A protein surface that mixes carboxylates with hydrophobic groups poses a double problem. Its aspartates and glutamates give up their water reluctantly unless offered a hydrogen bond or a countercharge, while its aromatic and aliphatic side chains call for a partner of matching shape. The site in this case, on a bacterial DUF2442 domain-containing protein, was such a surface, and its partner was a 69-residue minibinder. All structures and effects on binding were computed, and none was measured.

The target sequence was: MTPSAPWRVTDVQPLPDYRLKVRFRDKTEGIVDLSRLVTGEGAGVFAALRDPALFAQVRVECGAVTWPGGLDLAPDAMHEVIRQRGEWVPD

The binder began as: GIEIKVYPLDEDGEYVKVEIYKDGKLIIEAEAYSPNSKEIKKLRKFFKKYGLGNLSMRSMLRIAKKLFQ

Co-folded model of the target and the binder:
């Protein structure tokens, strides 16, 4: 059986407080809460998302949640947690 | 320092072999050809201390190569 790529993101909507609503190819839906990742001292490359204008420009690119400049989030990791728990809170 | 070598395993680059060296010594070798595999999770754990563990595989490796060149 050739699997589709069920973990590919098909839709993303920015929400207040560094959150996203996401939907995957297999119709799984859930919330991503980036507040800890973005505002923490270890934010690294994600510190750029503290700019609300940049955060709001999120889109889907190549099956992943992506921002201008090429910053994205792992759709496979996101899907695994959301499918089981409805919410991904990376840190 | 850290050196990262990436070898594509398919034409789309969705599956890769990754070697990570520290001071010339191989410390991680992983074939990342299955989502959520133990090997991908090992790579993400290694890169988490550099703030890169939550990125897509493509982005994680791209940024890590620039960081450690």
């Amino acid at each position: 059986m050739t699997p589709s790529a069920p973990w590919r993101v098909t839709d993303v909507q920015p929400l207040p407080d560094y959150r996203l609503k996401v939907r995957f190819r297999d119709k799984t839906e859930g919330i991503v809460d980036l507040s800890r990742l973005v505002t923490g001292e270890g934010a690294g490359v994600f510190a750029a998302l503290r700019d609300p204008a940049l955060f709001a420009q999120v889109r889907v690119e190549c099956g992943a949640v992506t921002w201008p400049g090429g910053l994205d989030l792992a759709p496979d990791a996101m899907h695994e947690v959301i499918r089981q728990r409805g919410e991904w809170v990376p840190d | 320092g850290i050196e990262i070598k990436v070898y594509p395993l398919d034409e789309d680059g969705e599956y890769v072999k990754v070697e990570i060296y520290k001071d010339g010594k191989l410390i991680i070798e992983a074939e990342a050809y299955s989502p959520n595999s133990k090997e991908i999770k090992k790579l993400r754990k290694f890169f988490k201390k550099y703030g890169l563990g939550n990125l897509s595989m493509r982005s994680m490796l791209r940024i890590a190569k620039k960081l450690f060149q």

In the starting model, the binder's loop residue P35 lay against target W7 and D76, and its neighbor N36 met target D76 and E80. From the binder's first helix, K41, R44 and K48 formed salt bridges with target E80, D76 and D91, respectively. In the following loop, L52 rested on target V45 and L55 on target F46, while N54 nestled against target L37, F46 and W88 and shared a main-chain hydrogen bond with A74. Binder S56 and S59 were hydrogen-bonded to target D72, and binder R62 to the backbone of target G70. Each mutant was made from the best design so far, the incumbent, and compared with it.

The triple change R44K/K48R/L55F lowered computed binding. The original side chains had paired with target D76 and D91 and leaned on F46, but the mutant could not be placed reliably on the target. Charge and hydrophobic character were conserved, which suggested that side-chain shape mattered, although no single change could be blamed.

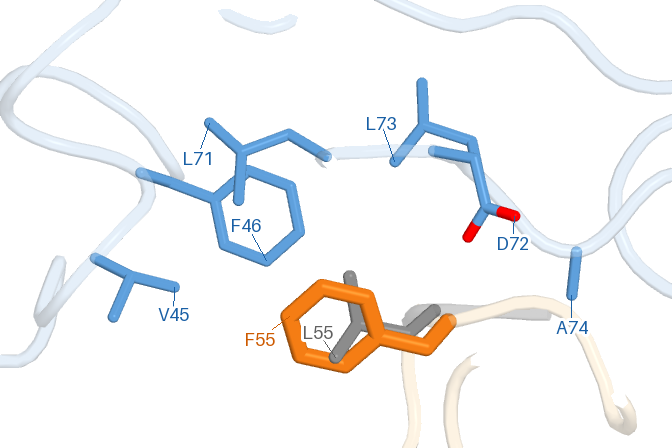
Binder L55F near target V45, F46 and L71 to A74, with the old side chain gray, the new one orange and target residues blue. Throughout, dashed lines are the polar contacts of just the one model drawn; the discussion ignores those that don't recur across predictions.

With K22E, computed binding stayed about level. This position on the binder's second strand made no lasting contact with the target as either lysine or glutamate, which probably explained the tolerance of a charge reversal. The change was not kept.

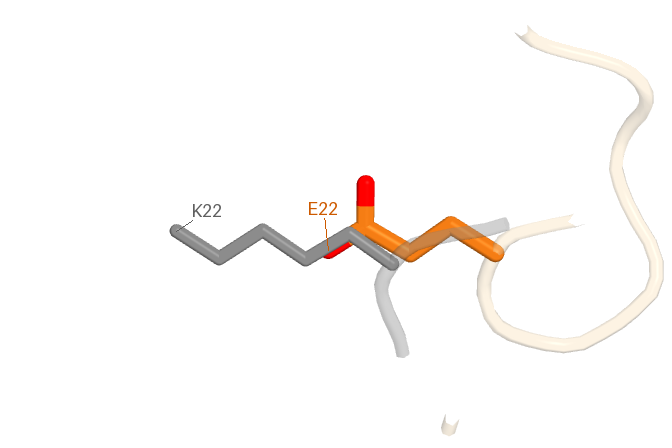
Binder K22E, with no target residue near enough to be drawn.

I63K also left computed binding essentially unchanged. In the binder's second helix, I63 had only grazed target V45, and the lysine found no steady partner. Binder L52 lost its packing against V45 as well, at no evident cost.

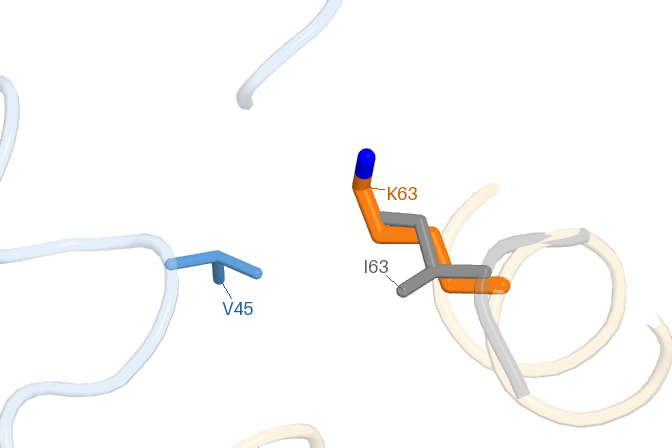
Binder I63K beside target V45.

A smaller side chain at the same position, I63A, made little difference to computed binding. Again the light touch on target V45 vanished, along with the packing of binder L52. The isoleucine apparently contributed little to the interface, and the starting design remained the incumbent.

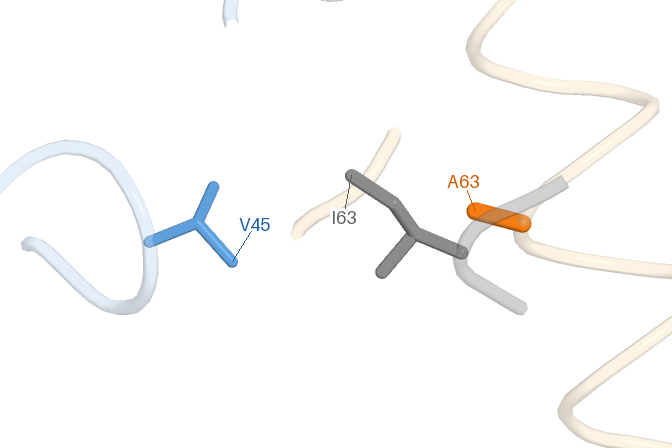
Binder I63A beside target V45.

Computed binding went up with I40V. The change removed one carbon from a side chain in the binder's first helix, and both isoleucine and valine merely brushed target D76, so their contacts did not explain the gain. This mutant became the incumbent, and V40 was carried forward.

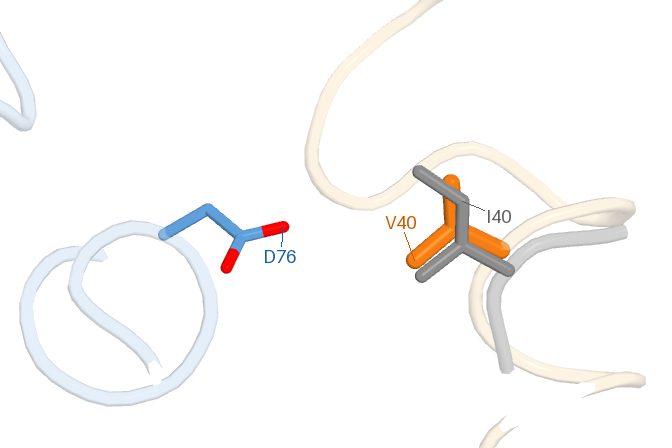
Binder I40V next to target D76.

L52Q sent computed binding sharply down. The binder's leucine had lain against target V45, and with a polar amide in its place no dependable bound arrangement emerged. Loss of that contact alone seemed an insufficient reason, since I63K and I63A had shed it harmlessly. The leucine may also have helped to shape its own loop, which carried N54, L55 and S56.

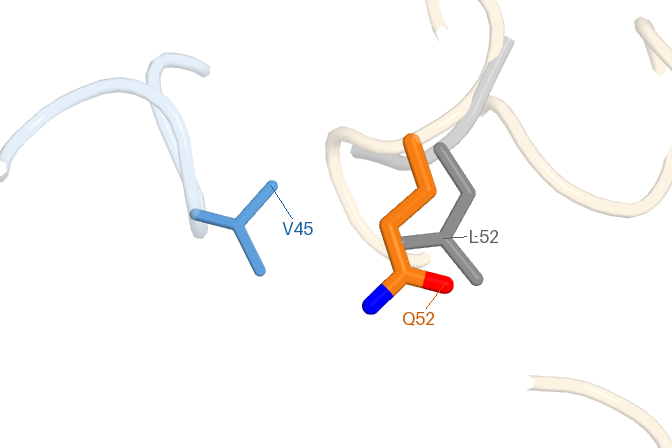
Binder L52Q with target V45.

The change N36H reduced computed binding. In the incumbent, binder N36 bonded through its main chain to target D76 and through its side chain to the backbone of D76 and A77, while also lying against D76 and E80. Histidine retained only the packing on E80. An imidazole can both donate and accept hydrogen bonds, but here it apparently could not reproduce the geometry of the smaller amide.

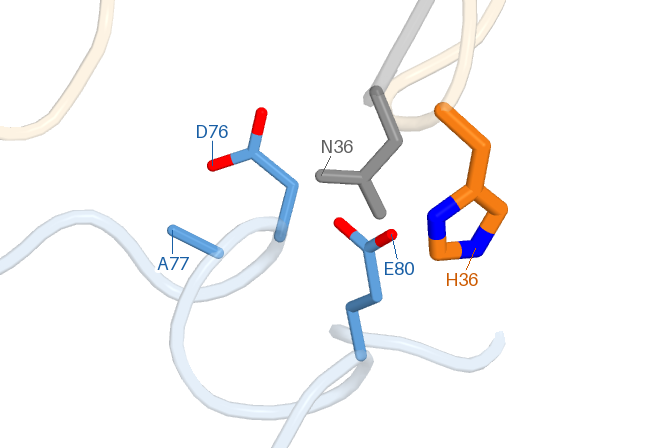
Binder N36H among target D76, A77 and E80.

For R44A/L52F/N54S, computed binding fell steeply. The changes removed the charge that had paired with target D76, enlarged the side chain on target V45 and shortened the one that had fitted against L37, F46 and W88. The mutant had no well-defined position on the target, and the damage could not be apportioned among the three.

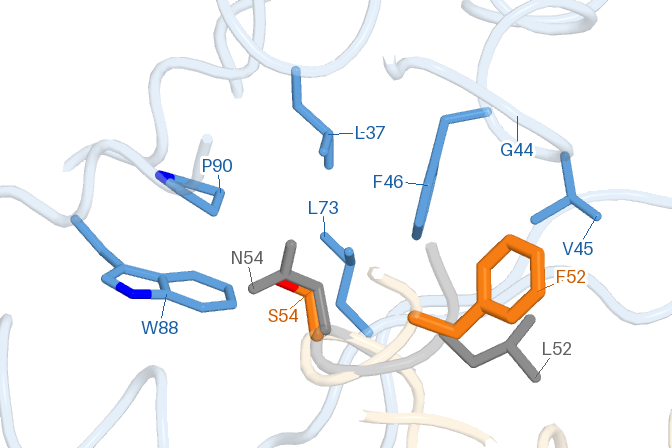
Binder N54S and L52F, with target residues including L37, V45, F46 and W88.

Computed binding went down with N36R. The asparagine's hydrogen bonds to target D76 and A77 were gone, and the arginine lay close to target R83, a charge of the same sign. Repulsion may have contributed, but the neutral histidine had also fared poorly, making the lost hydrogen bonds the likelier common cause. Acidic neighbors did not guarantee a welcome for a cation.

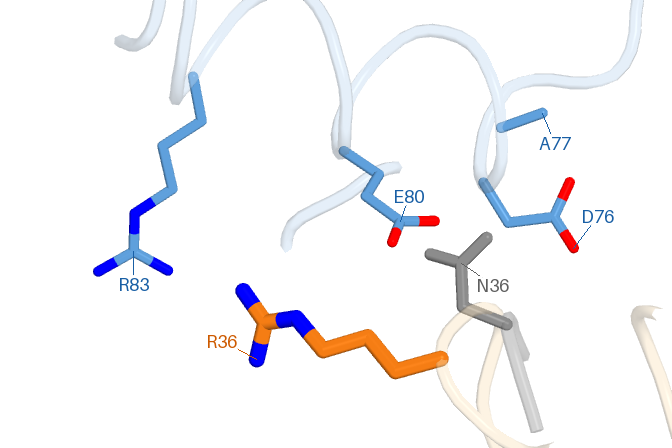
Binder N36R with target D76, A77, E80 and R83.

N54M brought a drop in computed binding. Methionine preserved the packing on target L37, F46 and W88 and the main-chain bond to A74, and it reached P90 too. Elsewhere, however, binder K48 lost its salt bridge with target D91. The longer side chain may have gained hydrophobic contact at the price of disturbing that ion pair, and the incumbent kept its asparagine.

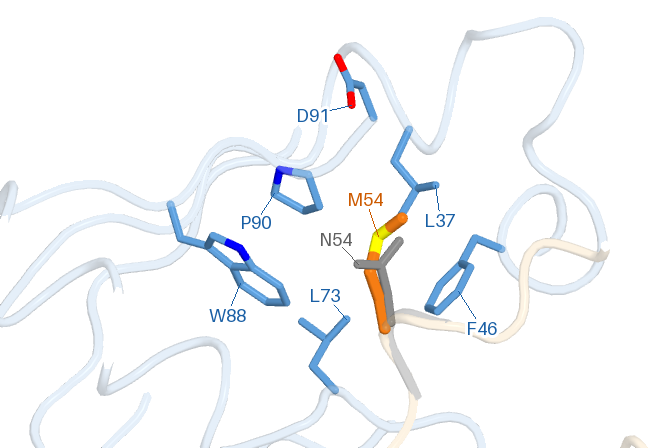
Binder N54M amid target L37, F46, L73, W88, P90 and D91.

With L55Y, computed binding went far down. Binder L55 had sat against target F46, whereas the tyrosine mutant yielded no trustworthy complex. A plausible reading was that the space suited a branched aliphatic group better than a large, rigid ring. The earlier mutant containing L55F agreed with this, though it had carried other changes.

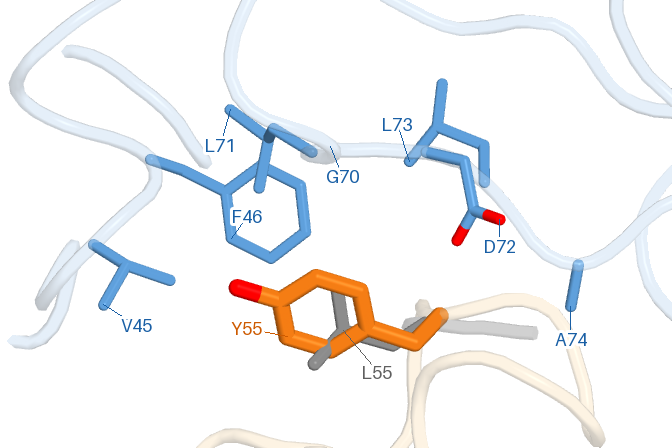
Binder L55Y near target V45, F46 and G70 to A74.

P35L/N36K/N54M caused a large fall in computed binding. It replaced the proline lying on target W7 and D76, the asparagine bonded to D76 and A77, and the asparagine beside L37, F46 and W88. No binding mode could be assigned with confidence. N54M alone had done less harm, so the changes at binder positions 35 and 36 probably added to the loss, in unknown shares.

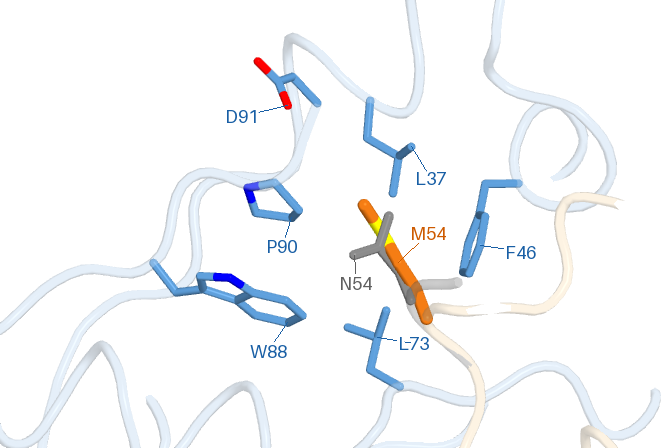
The binder's N54M change, with target residues including L37, F46, W88 and P90.

Computed binding rose with E39D/K42R/I63R. Binder positions 39 and 42, in the first helix, had no persistent target contact before or after. I63 had none in the incumbent either, but arginine reached lightly to target V45, G69, G70 and L71, and a salt bridge appeared elsewhere between binder E14 and target R8. The arginine's reach was a possible contributor, yet no mutant isolated it, and lysine there had brought no gain. All three changes passed into the new incumbent.

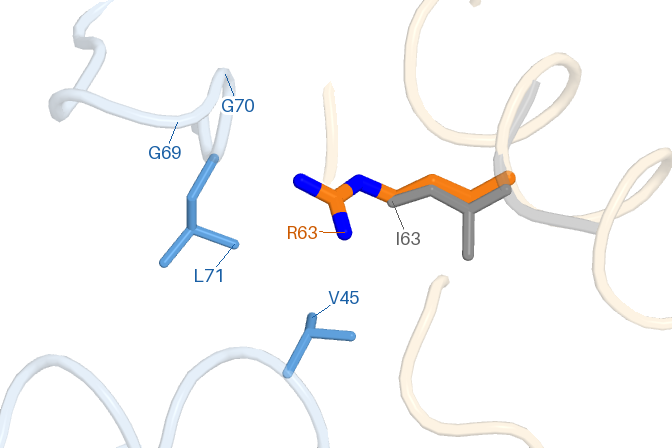
Binder I63R with target V45, G69, G70 and L71.

Y33K raised computed binding further. Neither tyrosine nor lysine at this position on the binder's third strand engaged the target steadily. The mutant even lost the bridge from binder E14 to target R8 and a hydrogen bond from binder N36 to target E80, so the contacts offered no explanation. Longer-range attraction to the acidic site was conceivable but untested. K33 was retained, and this mutant took over as incumbent.

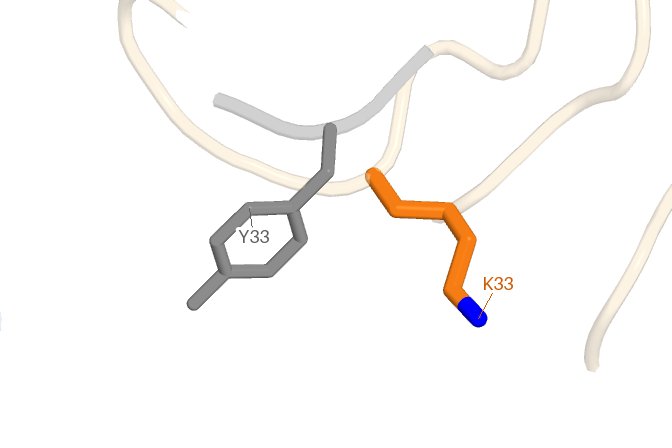
Binder Y33K, with no target residue close enough to appear.

In the mutant P35I/K41H/S59H, computed binding dropped a long way. Isoleucine still lay on target W7 and D76, but H41 only skimmed target E80, where lysine had formed a salt bridge. H59 exchanged the serine's hydrogen bond to target D72 for one to the backbone of G70, and rested against both residues. Binder R63 gained bonds to the backbone of target G69 and G70, while binder N36 lost its hydrogen bonds and packing with D76. The new contacts seemed poor compensation for those surrendered at the acidic residues, although the three changes could not be disentangled.

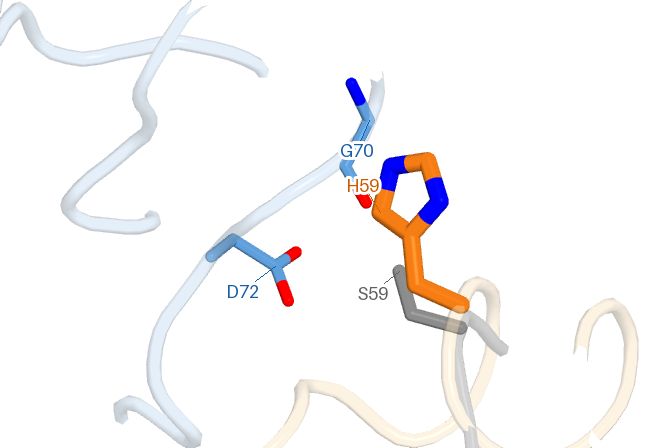
Binder S59H beside target G70 and D72.

Computed binding held roughly steady with K17Y. Like position 22, this site lay on the binder's second strand, and neither the old nor the new side chain kept up any contact with the target. The incumbent stood.

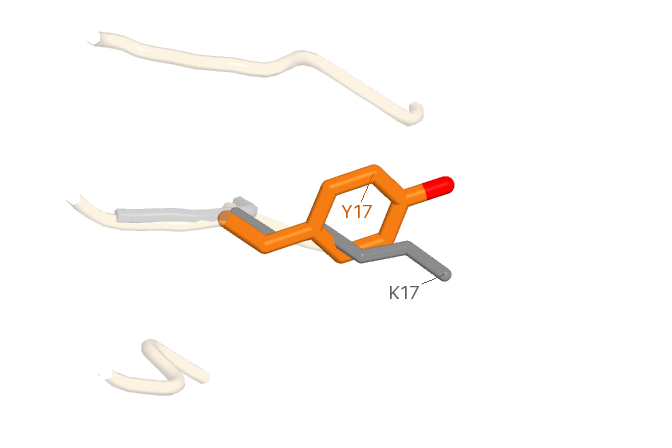
Binder K17Y, with no target residue within drawing distance.

R44I cut computed binding severely. Binder R44 had formed a salt bridge with target D76, which the short, nonpolar isoleucine could not supply, and the mutant's placement on the target became uncertain. Both earlier replacements of R44 had been part of losing combinations, but this one stood alone. Because binder P35 and N36 also crowded around D76, its carboxylate may have been partly shielded from water and especially dependent on a countercharge.

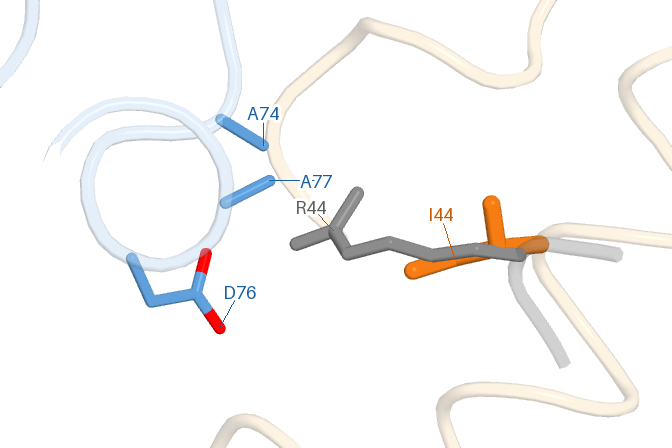
Binder R44I with target A74, D76 and A77.

A steep decline in computed binding followed P35V. Valine stayed against target W7 but left D76. Next door, binder N36 lost its main-chain bond to target D76 and its bond to the backbone of A77, and farther away binder K48 no longer packed against target D91. Proline's ring restricts the backbone, and it probably held N36 in position for hydrogen bonding. The similar disturbance of N36 in the mutant containing P35I supported that view.

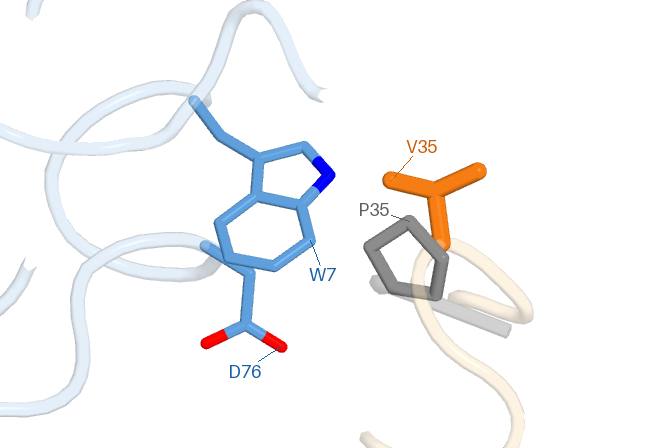
Binder P35V with target W7 and D76.

N36F/R44L/S56L drove computed binding far down. Hydrophobic groups replaced the binder's amide at target D76 and A77, its cation at D76 and its hydroxyl at D72, and no credible bound arrangement resulted. Carboxylates deprived of polar partners were a likely cause, consistent with the single changes at positions 36 and 44. The separate effect of S56L remained unknown.

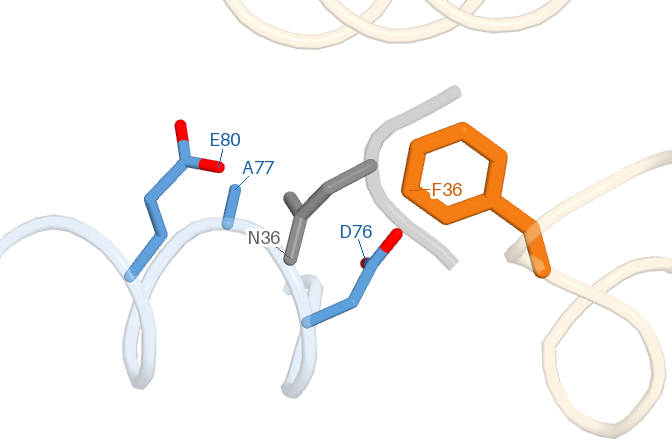
Binder N36F, laid onto the earlier design's pose, with target D76, A77 and E80.

The best design overall was therefore Y33K/E39D/I40V/K42R/I63R. Its computed binding stood far above that of the starting design, and its interface was predicted with confidence.

Its sequence was: GIEIKVYPLDEDGEYVKVEIYKDGKLIIEAEAKSPNSKDVKRLRKFFKKYGLGNLSMRSMLRRAKKLFQ

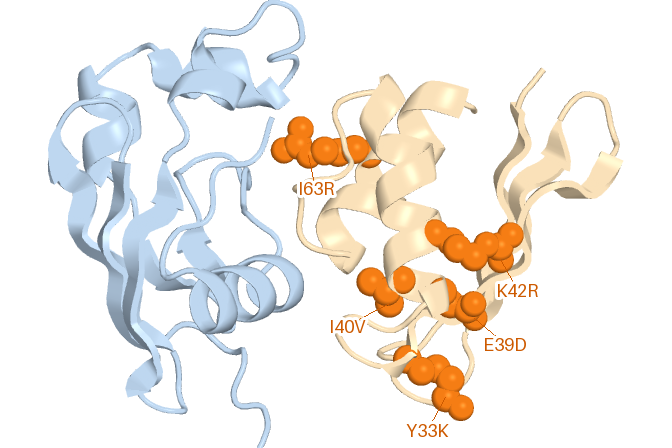
The whole final complex, with the target pale blue, the binder pale orange and side chains that differ from the start as orange spheres.

Taken together, the predictions favored a binder that gave the target's carboxylates well-placed polar partners. Around target D76, that meant proline at binder position 35, a compact hydrogen-bonding asparagine at 36 and arginine at 44, each supported by single changes. Binder K41 and K48 supplied countercharges for target E80 and D91, and binder S56 and S59 supplied small hydroxyl groups for target D72, though these four were altered only in combinations. At the hydrophobic patch around target F46, the preference was for asparagine at binder position 54 and leucine at 55. Leucine was also favored at 52, even though its contact with target V45 was not a steady part of the final interface.

The predictions disfavored larger side chains at binder positions 36 and 54, an aromatic ring at 55, a polar amide at 52, and loss of the proline at 35 or the arginine at 44. Added contacts were no assurance of a gain when existing hydrogen bonds or salt bridges gave way. Every rise in computed binding came from changes at the rim of the interface or away from it, with the central side chains left as they were.